Designing a minibinder against a DUF1858 domain-containing protein

The target, a DUF1858 domain-containing protein from Alphaproteobacteria (possibly a single domain of it): MPEPILSMIVADLMNAEPETVPVFVRNRMACPGCVMAPFMTVREAAREYGLKPEALAAELAEAMAGEDVGPEARSPALP

The starting minibinder, 71 residues long: SMNWFPLMLDEMSDDDKEESYRRQARMLGGDDPDEVKRKLLELARDSGVSVDEVAEMFDILMRRIEKRRAQ

Predicted starting complex, target first:
């Protein structure tokens, strides 16, 4: 589920989904979420800050879903 | 583009802005802001990322750090 997010460049993700910016801020990921964002994947950023990549990806996915209806319609099995 | 950058800076604490610079310096191997900037722009060139946009981001970050320290 979160694997596509982990391969995205941080800057590209934040450009596409501005609701993800607060996730990077609250995790205090100032470097990969700031000037280094064009150069790091989400996975690399998570590892740099000692976060589990899957947990960060879940937070990001949740932030994107929280602004609109839930996850994509193709994921109707969510409880 | 850098549409996310103003949003990020407005949400970052002053400590987070300084930490961002310190991590860049450590990752790139620079001892002062001019050296860090040169190395950052080399990375942008080598990565195919807009050098002008990266330079602007760095300058804005440093201005925010310096403005807070002067207060």
């Amino acid at each position: 589920m979160p694997e596509p997010i982990l391969s995205m460049i941080v800057a590209d993700l934040m450009n596409a989904e501005p609701e993800t910016v607060p996730v990077f801020v609250r995790n205090r990921m100032a470097c990969p979420g700031c000037v280094m964002a064009p150069f790091m994947t989400v996975r690399e950023a998570a590892r740099e800050y000692g976060l589990k990549p899957e947990a960060l990806a879940a937070e990001l996915a949740e932030a994107m879903a929280g602004e609109d209806v839930g996850p994509e319609a193709r994921s109707p099995a969510l409880p | 583009s850098m549409n996310w950058f103003p949003l990020m800076l407005d949400e970052m604490s002053d400590d987070d802005k300084e930490e961002s610079y310190r991590r860049q310096a450590r990752m790139l191997g620079g001892d002062d802001p001019d050296e860090v900037k040169r190395k950052l722009l080399e990375l942008a060139r080598d990565s195919g990322v807009s050098v002008d946009e990266v330079a602007e981001m760095f300058d804005i970050l440093m201005r925010r750090i310096e403005k807070r320290r002067a207060q």

The site was largely nonpolar, centred on a target loop running from R28 to M40 and flanked by helices. At the start, binder helix 1 lay against target M14, V21, V25 and C34. Helix 2 met target A30, M36, E48 and Y49, while helices 3 and 4 covered target V35 and F39.

All structures and binding effects described here were computed, and none was measured. Each variant was made from the current lead, initially the starting design, and edits always refer to binder residues.

1. D16->L/Q24->A scored above the starting design and became the current lead. In helix 2, leucine packed against target R28 and A30, which aspartate had only grazed. Alanine kept glutamine's contact with target M36 but lost V35, as did binder L40 and L61. The new nonpolar packing at position 16 may have outweighed those losses.

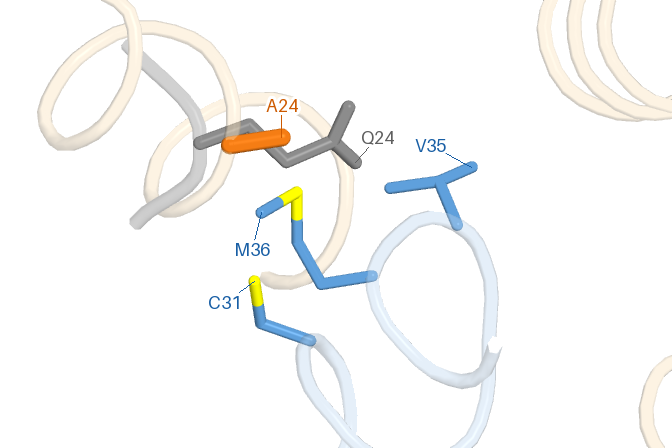
Q24->A beside target C31, V35 and M36, with the old side chain gray, the new one orange and target residues blue. Each close-up shows one of several predicted models, with close polar atoms joined by dashes; only those that persist from model to model count as bonds in the text.

2. A24->T/S47->R/V54->L was predicted to bind more tightly and took over as the current lead. Threonine in helix 2 and leucine in helix 4 both reached target V35, and binder L40 regained it. Arginine lay against target F39, as serine had. Fuller burial of that valine is a plausible explanation, although no edit was tested alone.

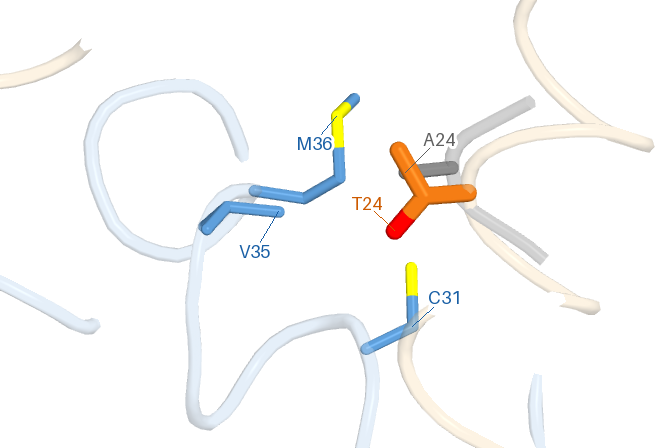
A24->T with target C31, V35 and M36.

3. E11->H/E19->D/L43->I gave a predicted loss and was dropped. Histidine added target P22 to the V25 contact, and isoleucine stayed on target F39. However, the shorter aspartate lost the salt bridge to target R28, and binder R23 lost its bridge to target E48, so poorer charge pairing may have been the cost.

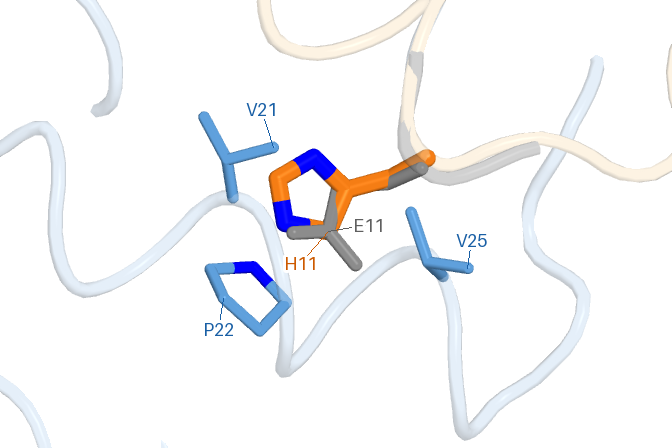
E11->H near target V21, P22 and V25.

4. L16->D/R47->S, which restored two starting residues, scored below the current lead. Aspartate formed a salt bridge with target R28 in place of leucine's packing on R28 and A30, while serine still touched target F39. The larger side chain at one or both positions probably buried useful surface.

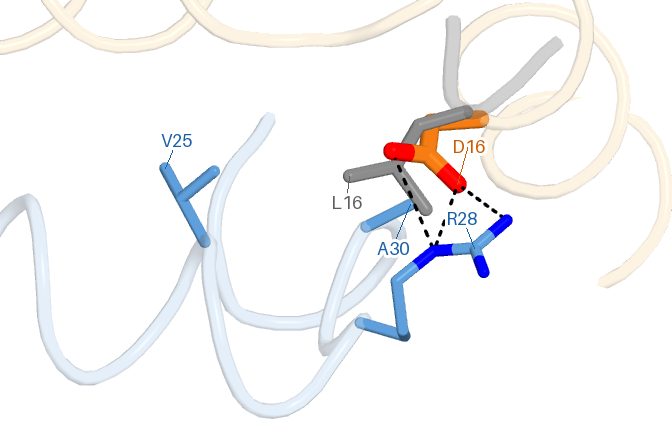
L16->D with target V25, R28 and A30.

5. M8->A/L16->E was expected to reduce affinity sharply. Methionine in helix 1 had nestled among target M14, V21, V25 and G33, a patch that alanine could hardly reach. Glutamate only brushed target A30, and binder N3 lost its backbone hydrogen bond to target N15. Both edits removed nonpolar packing, the likely cause.

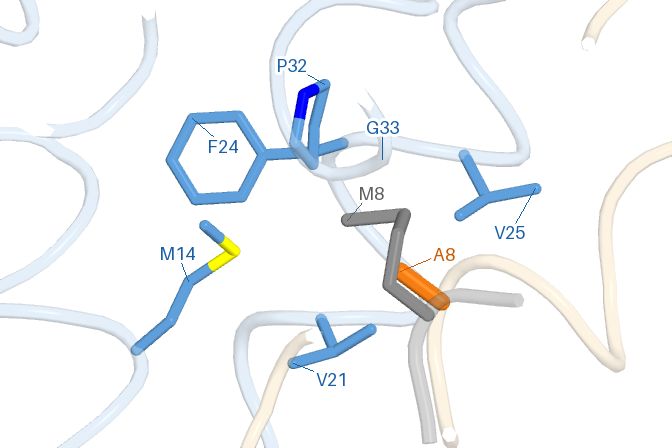
M8->A among target M14, V21, V25 and G33.

6. With S20->Y/R47->L/M57->V, predicted affinity was far lower. No reliable binding arrangement emerged, leaving only the old contacts as clues. Binder S20 had hydrogen-bonded to the backbone of target A30, a close approach that may leave no room for tyrosine. The other edits altered side chains resting on target F39 and V35.

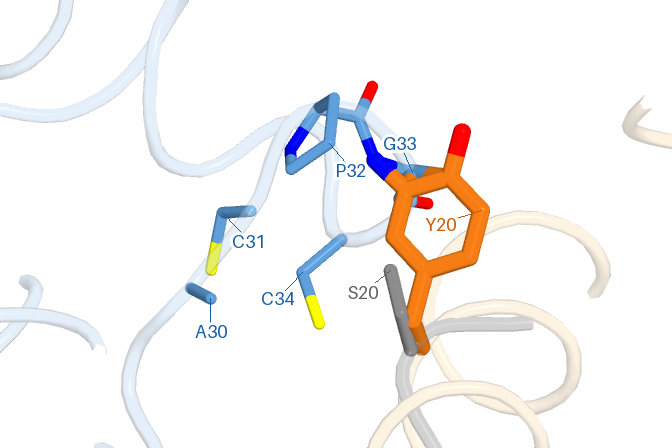
S20->Y beside the target loop from A30 to C34.

7. W4->S/R23->L brought a large predicted loss, and the binder could not be placed with confidence. Tryptophan had spanned target A11, M14, N15, C34 and A37, much more surface than serine can cover. Arginine had packed against target C31 and Y49 and paired with E48, a charge that leucine cannot complement. Either removal could have been damaging.

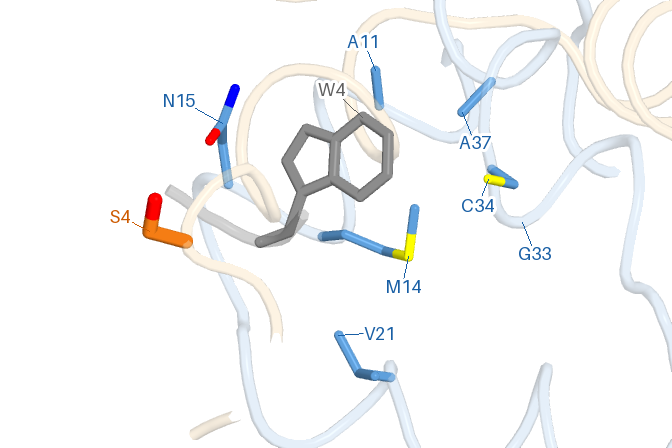
W4->S, laid onto the earlier design's pose, with target A11, M14, N15, C34 and A37.

8. L7->Q/E11->L/T24->E scored far below the current lead, and its position on the target was uncertain. Binder L7 had been peripheral, E11 had touched target V25, and T24 had sat against target V35 and M36. Placing a charge on that last nonpolar surface was a possible cause.

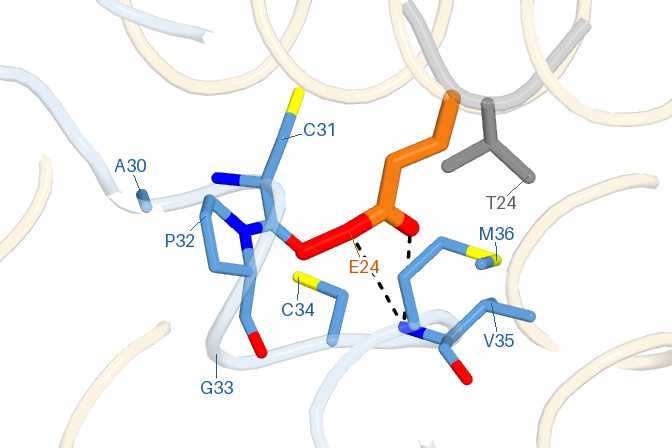
T24->E beside target C31, V35 and M36.

9. E19->L/L61->F was predicted to bind more weakly. Leucine could not keep the salt bridge to target R28. Phenylalanine in helix 4 reached target V35 as well as C34, but binder L54 lost V35. As in variant 3, the result suggested that glutamate at position 19 was useful, without isolating it.

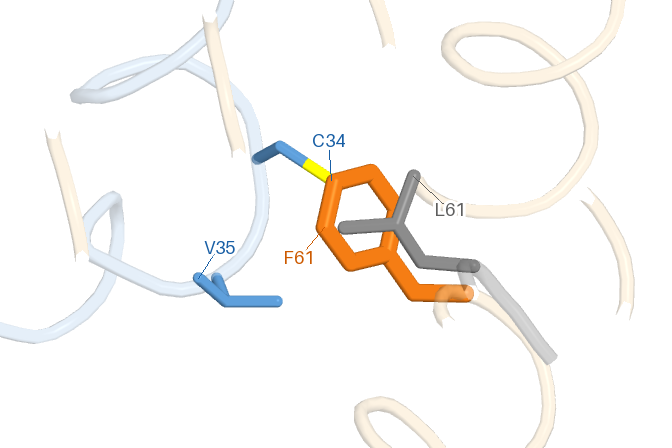
L61->F with target C34 and V35.

10. N3->K/E11->L/R23->H left predicted affinity about the same, so the current lead stood. Position 3 lost its backbone hydrogen bond to target N15, while leucine added target P22. Histidine kept the packing on target C31 and Y49 and hydrogen-bonded to E48 and Y49, perhaps compensating for arginine's salt bridge.

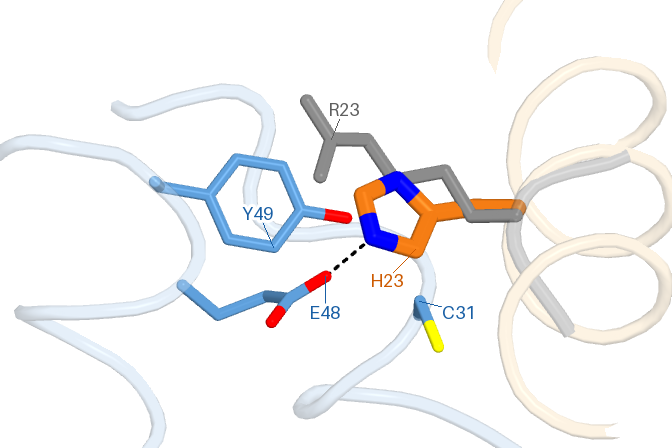
R23->H with target C31, E48 and Y49.

11. For M8->L/L16->F/L54->K, the predicted loss was large, with no dependable model of the complex. Branched leucine may have fitted between target M14, V21 and V25 less well than flexible methionine. Phenylalanine also added bulk at the position facing target R28 and A30, and lysine put a charge where leucine had covered target V35 and F39.

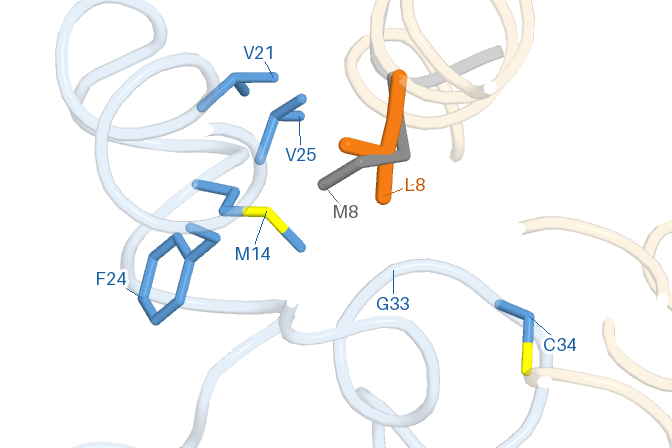
M8->L among target M14, V21, V25 and G33.

12. M8->Y/S20->L/L43->V was predicted to bind much more weakly, and its contacts remained unresolved. Tyrosine may have crowded methionine's patch around target M14 and V21. Leucine lacked the hydroxyl with which serine had bonded to target A30, and valine shortened a side chain that had reached target F39.

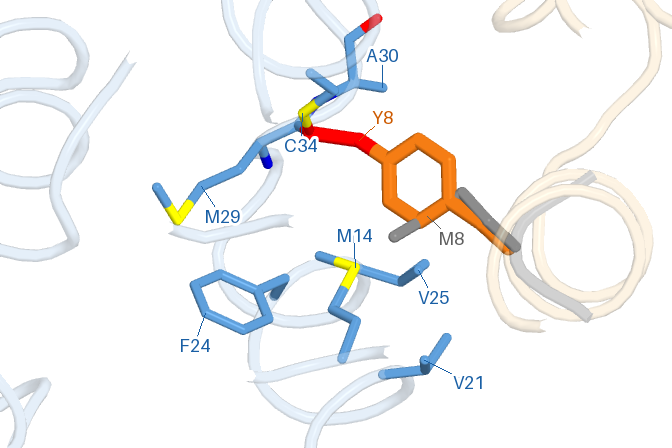
M8->Y near target M14, V21, F24 and V25.

13. F5->Y/L7->F/V49->A scored far below the current lead. Tyrosine stayed on target C34, the new phenylalanine found no lasting contact, and alanine kept target F39 but lost P38. Binder N3 also lost its hydrogen bond to target N15. These modest changes did not readily explain so large a drop.

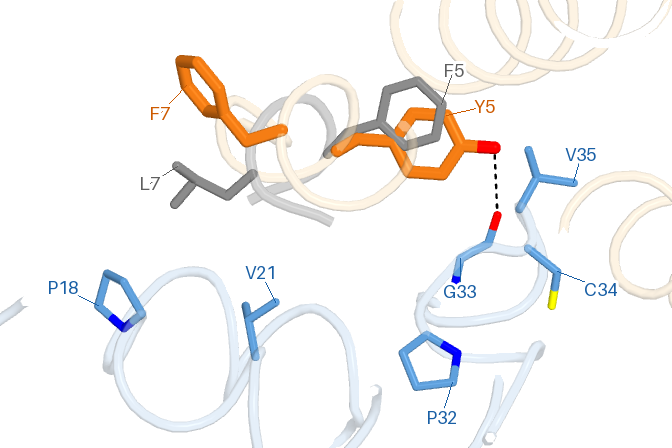
F5->Y/L7->F with target P18, V21 and C34.

14. D15->I/R23->P/L61->M was expected to reduce affinity greatly. The first two edits removed salt bridges to target R28 and E48, although isoleucine gained target V25 and A30. Position 61 shifted from target C34 to C31 and V35. Proline, which lacks a backbone NH, may also have distorted helix 2, where binder L16 lost its packing.

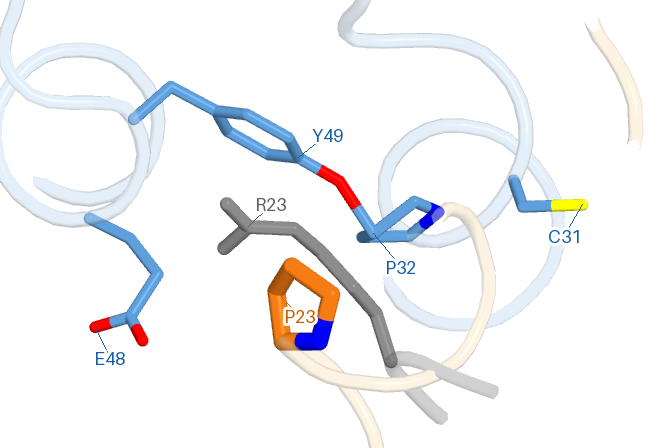
R23->P with target C31, E48 and Y49.

15. After L7->I/L43->M/A44->R, predicted affinity was much lower, and no binding geometry could be trusted. Binder L7 had made only glancing contact. In helix 3, L43 had rested on target F39 with A44 just beside it, so a long, charged arginine may have disturbed that region or the binder's own fold.

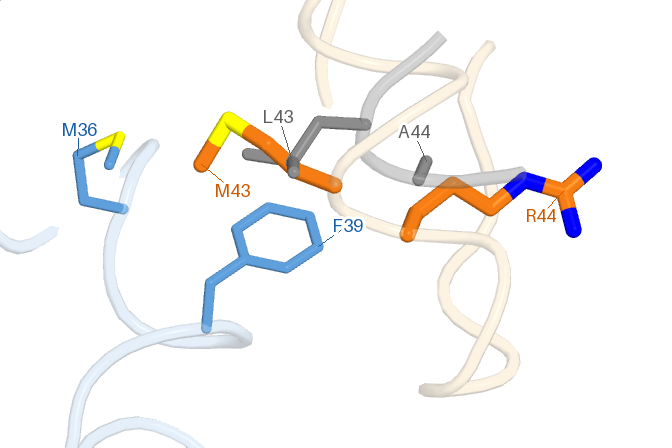
L43->M/A44->R near target M36 and F39.

16. M2->R/W4->Y/L40->S produced a predicted loss. Tyrosine held target A11, M14 and N15 but missed C34 and A37, which the larger tryptophan had reached. Arginine gave up target P38, and serine gave up target V35. Each edit thinned the packing on the central loop, which may explain the result.

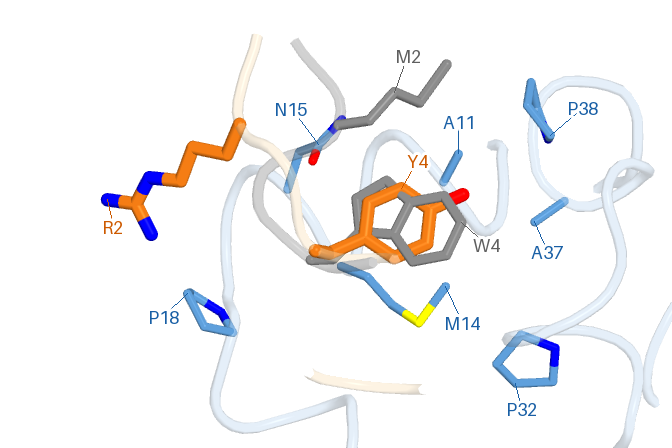
W4->Y/M2->R with target A11, M14, N15, A37 and P38.

17. N3->A/E11->L scored about level with the current lead and was not kept. Alanine preserved the hydrogen bond to target N15, as a backbone interaction allows. Leucine added target P22 to the V25 contact, with no evident net benefit in this pairing.

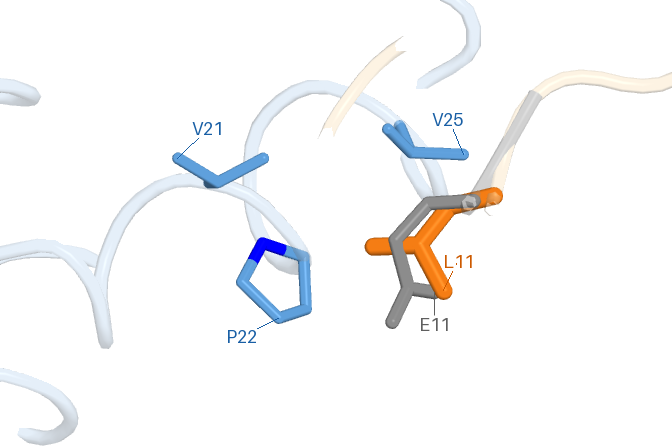
E11->L with target V21, P22 and V25.

18. L40->M/A44->Q/L61->F was predicted to bind far more weakly. All three new side chains merely skimmed target V35 or F39, and binder L54 and M2 lost target V35 and P38, respectively. Binder R47 gained a salt bridge to target E44 and a hydrogen bond to the target F39 backbone, but these apparently could not replace the lost packing.

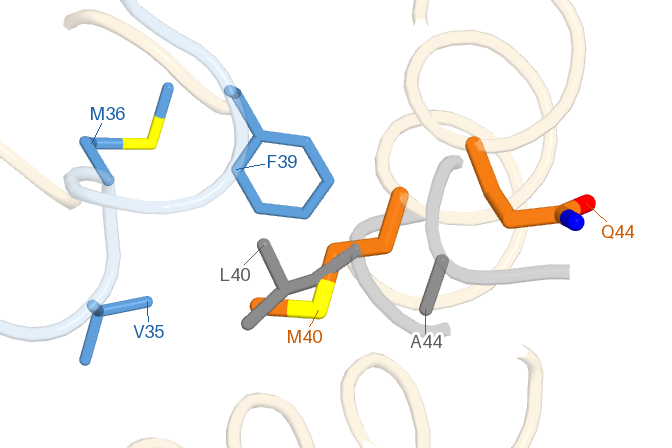
L40->M/A44->Q near target V35, M36 and F39.

19. M2->P/E11->L/R68->A was expected to enhance affinity and became the current lead. Leucine covered target P22 and V25, and binder L7 settled against target V21. Proline gave up target P38, binder S1 and N3 lost their hydrogen bonds to target N15, and position 68 had no stable contact before or after. Because E11->L had also appeared in the neutral variants 10 and 17, the contacts did not fully explain the gain.

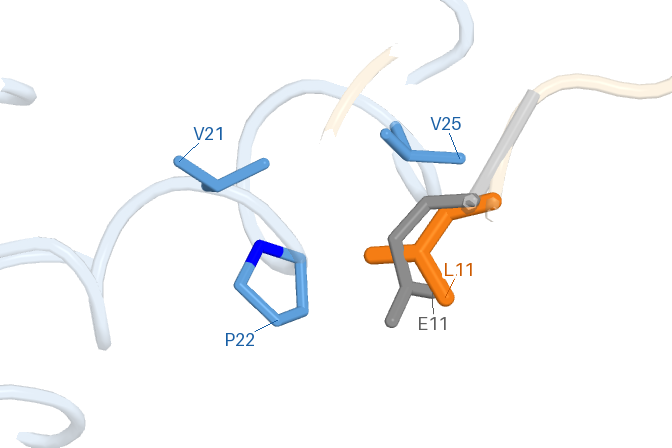
E11->L beside target V21, P22 and V25.

Variant 19 was the best design overall, carrying the edits of variants 1, 2 and 19, and its predicted affinity was far higher than the starting design's. It had a confidently modelled interface, and its net edits were M2->P/E11->L/D16->L/Q24->T/S47->R/V54->L/R68->A.

The final sequence: SPNWFPLMLDLMSDDLKEESYRRTARMLGGDDPDEVKRKLLELARDRGVSVDELAEMFDILMRRIEKARAQ

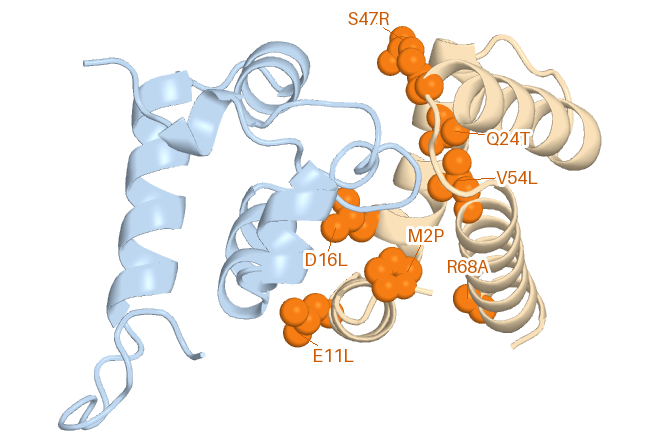
The final complex, with the target pale blue, the binder pale orange and side chains that differ from the start as orange spheres.

Since edits always came in groups, the preferences at single positions are inferences. The predictions favored broad nonpolar coverage: a large aromatic at binder W4 spanning target M14 and C34, flexible M8 against target V21 and V25, and L16 over target R28 and A30. Around target V35 and F39, they favored small, neutral T24 and aliphatic L40, L43, V49 and L54 on the binder, with R47 alongside. The favored polar contacts were compact binder S20 to the target A30 backbone, acidic D15 and E19 to target R28, and R23 to target E48, where histidine also seemed tolerated. The hydrogen bonds from the binder's N terminus appeared dispensable.

The predictions disfavored variants that shrank binder W4, replaced M8, enlarged S20 or A44, put a charge at position 24 or 54, placed proline in helix 2, or broke the existing salt bridges to target R28.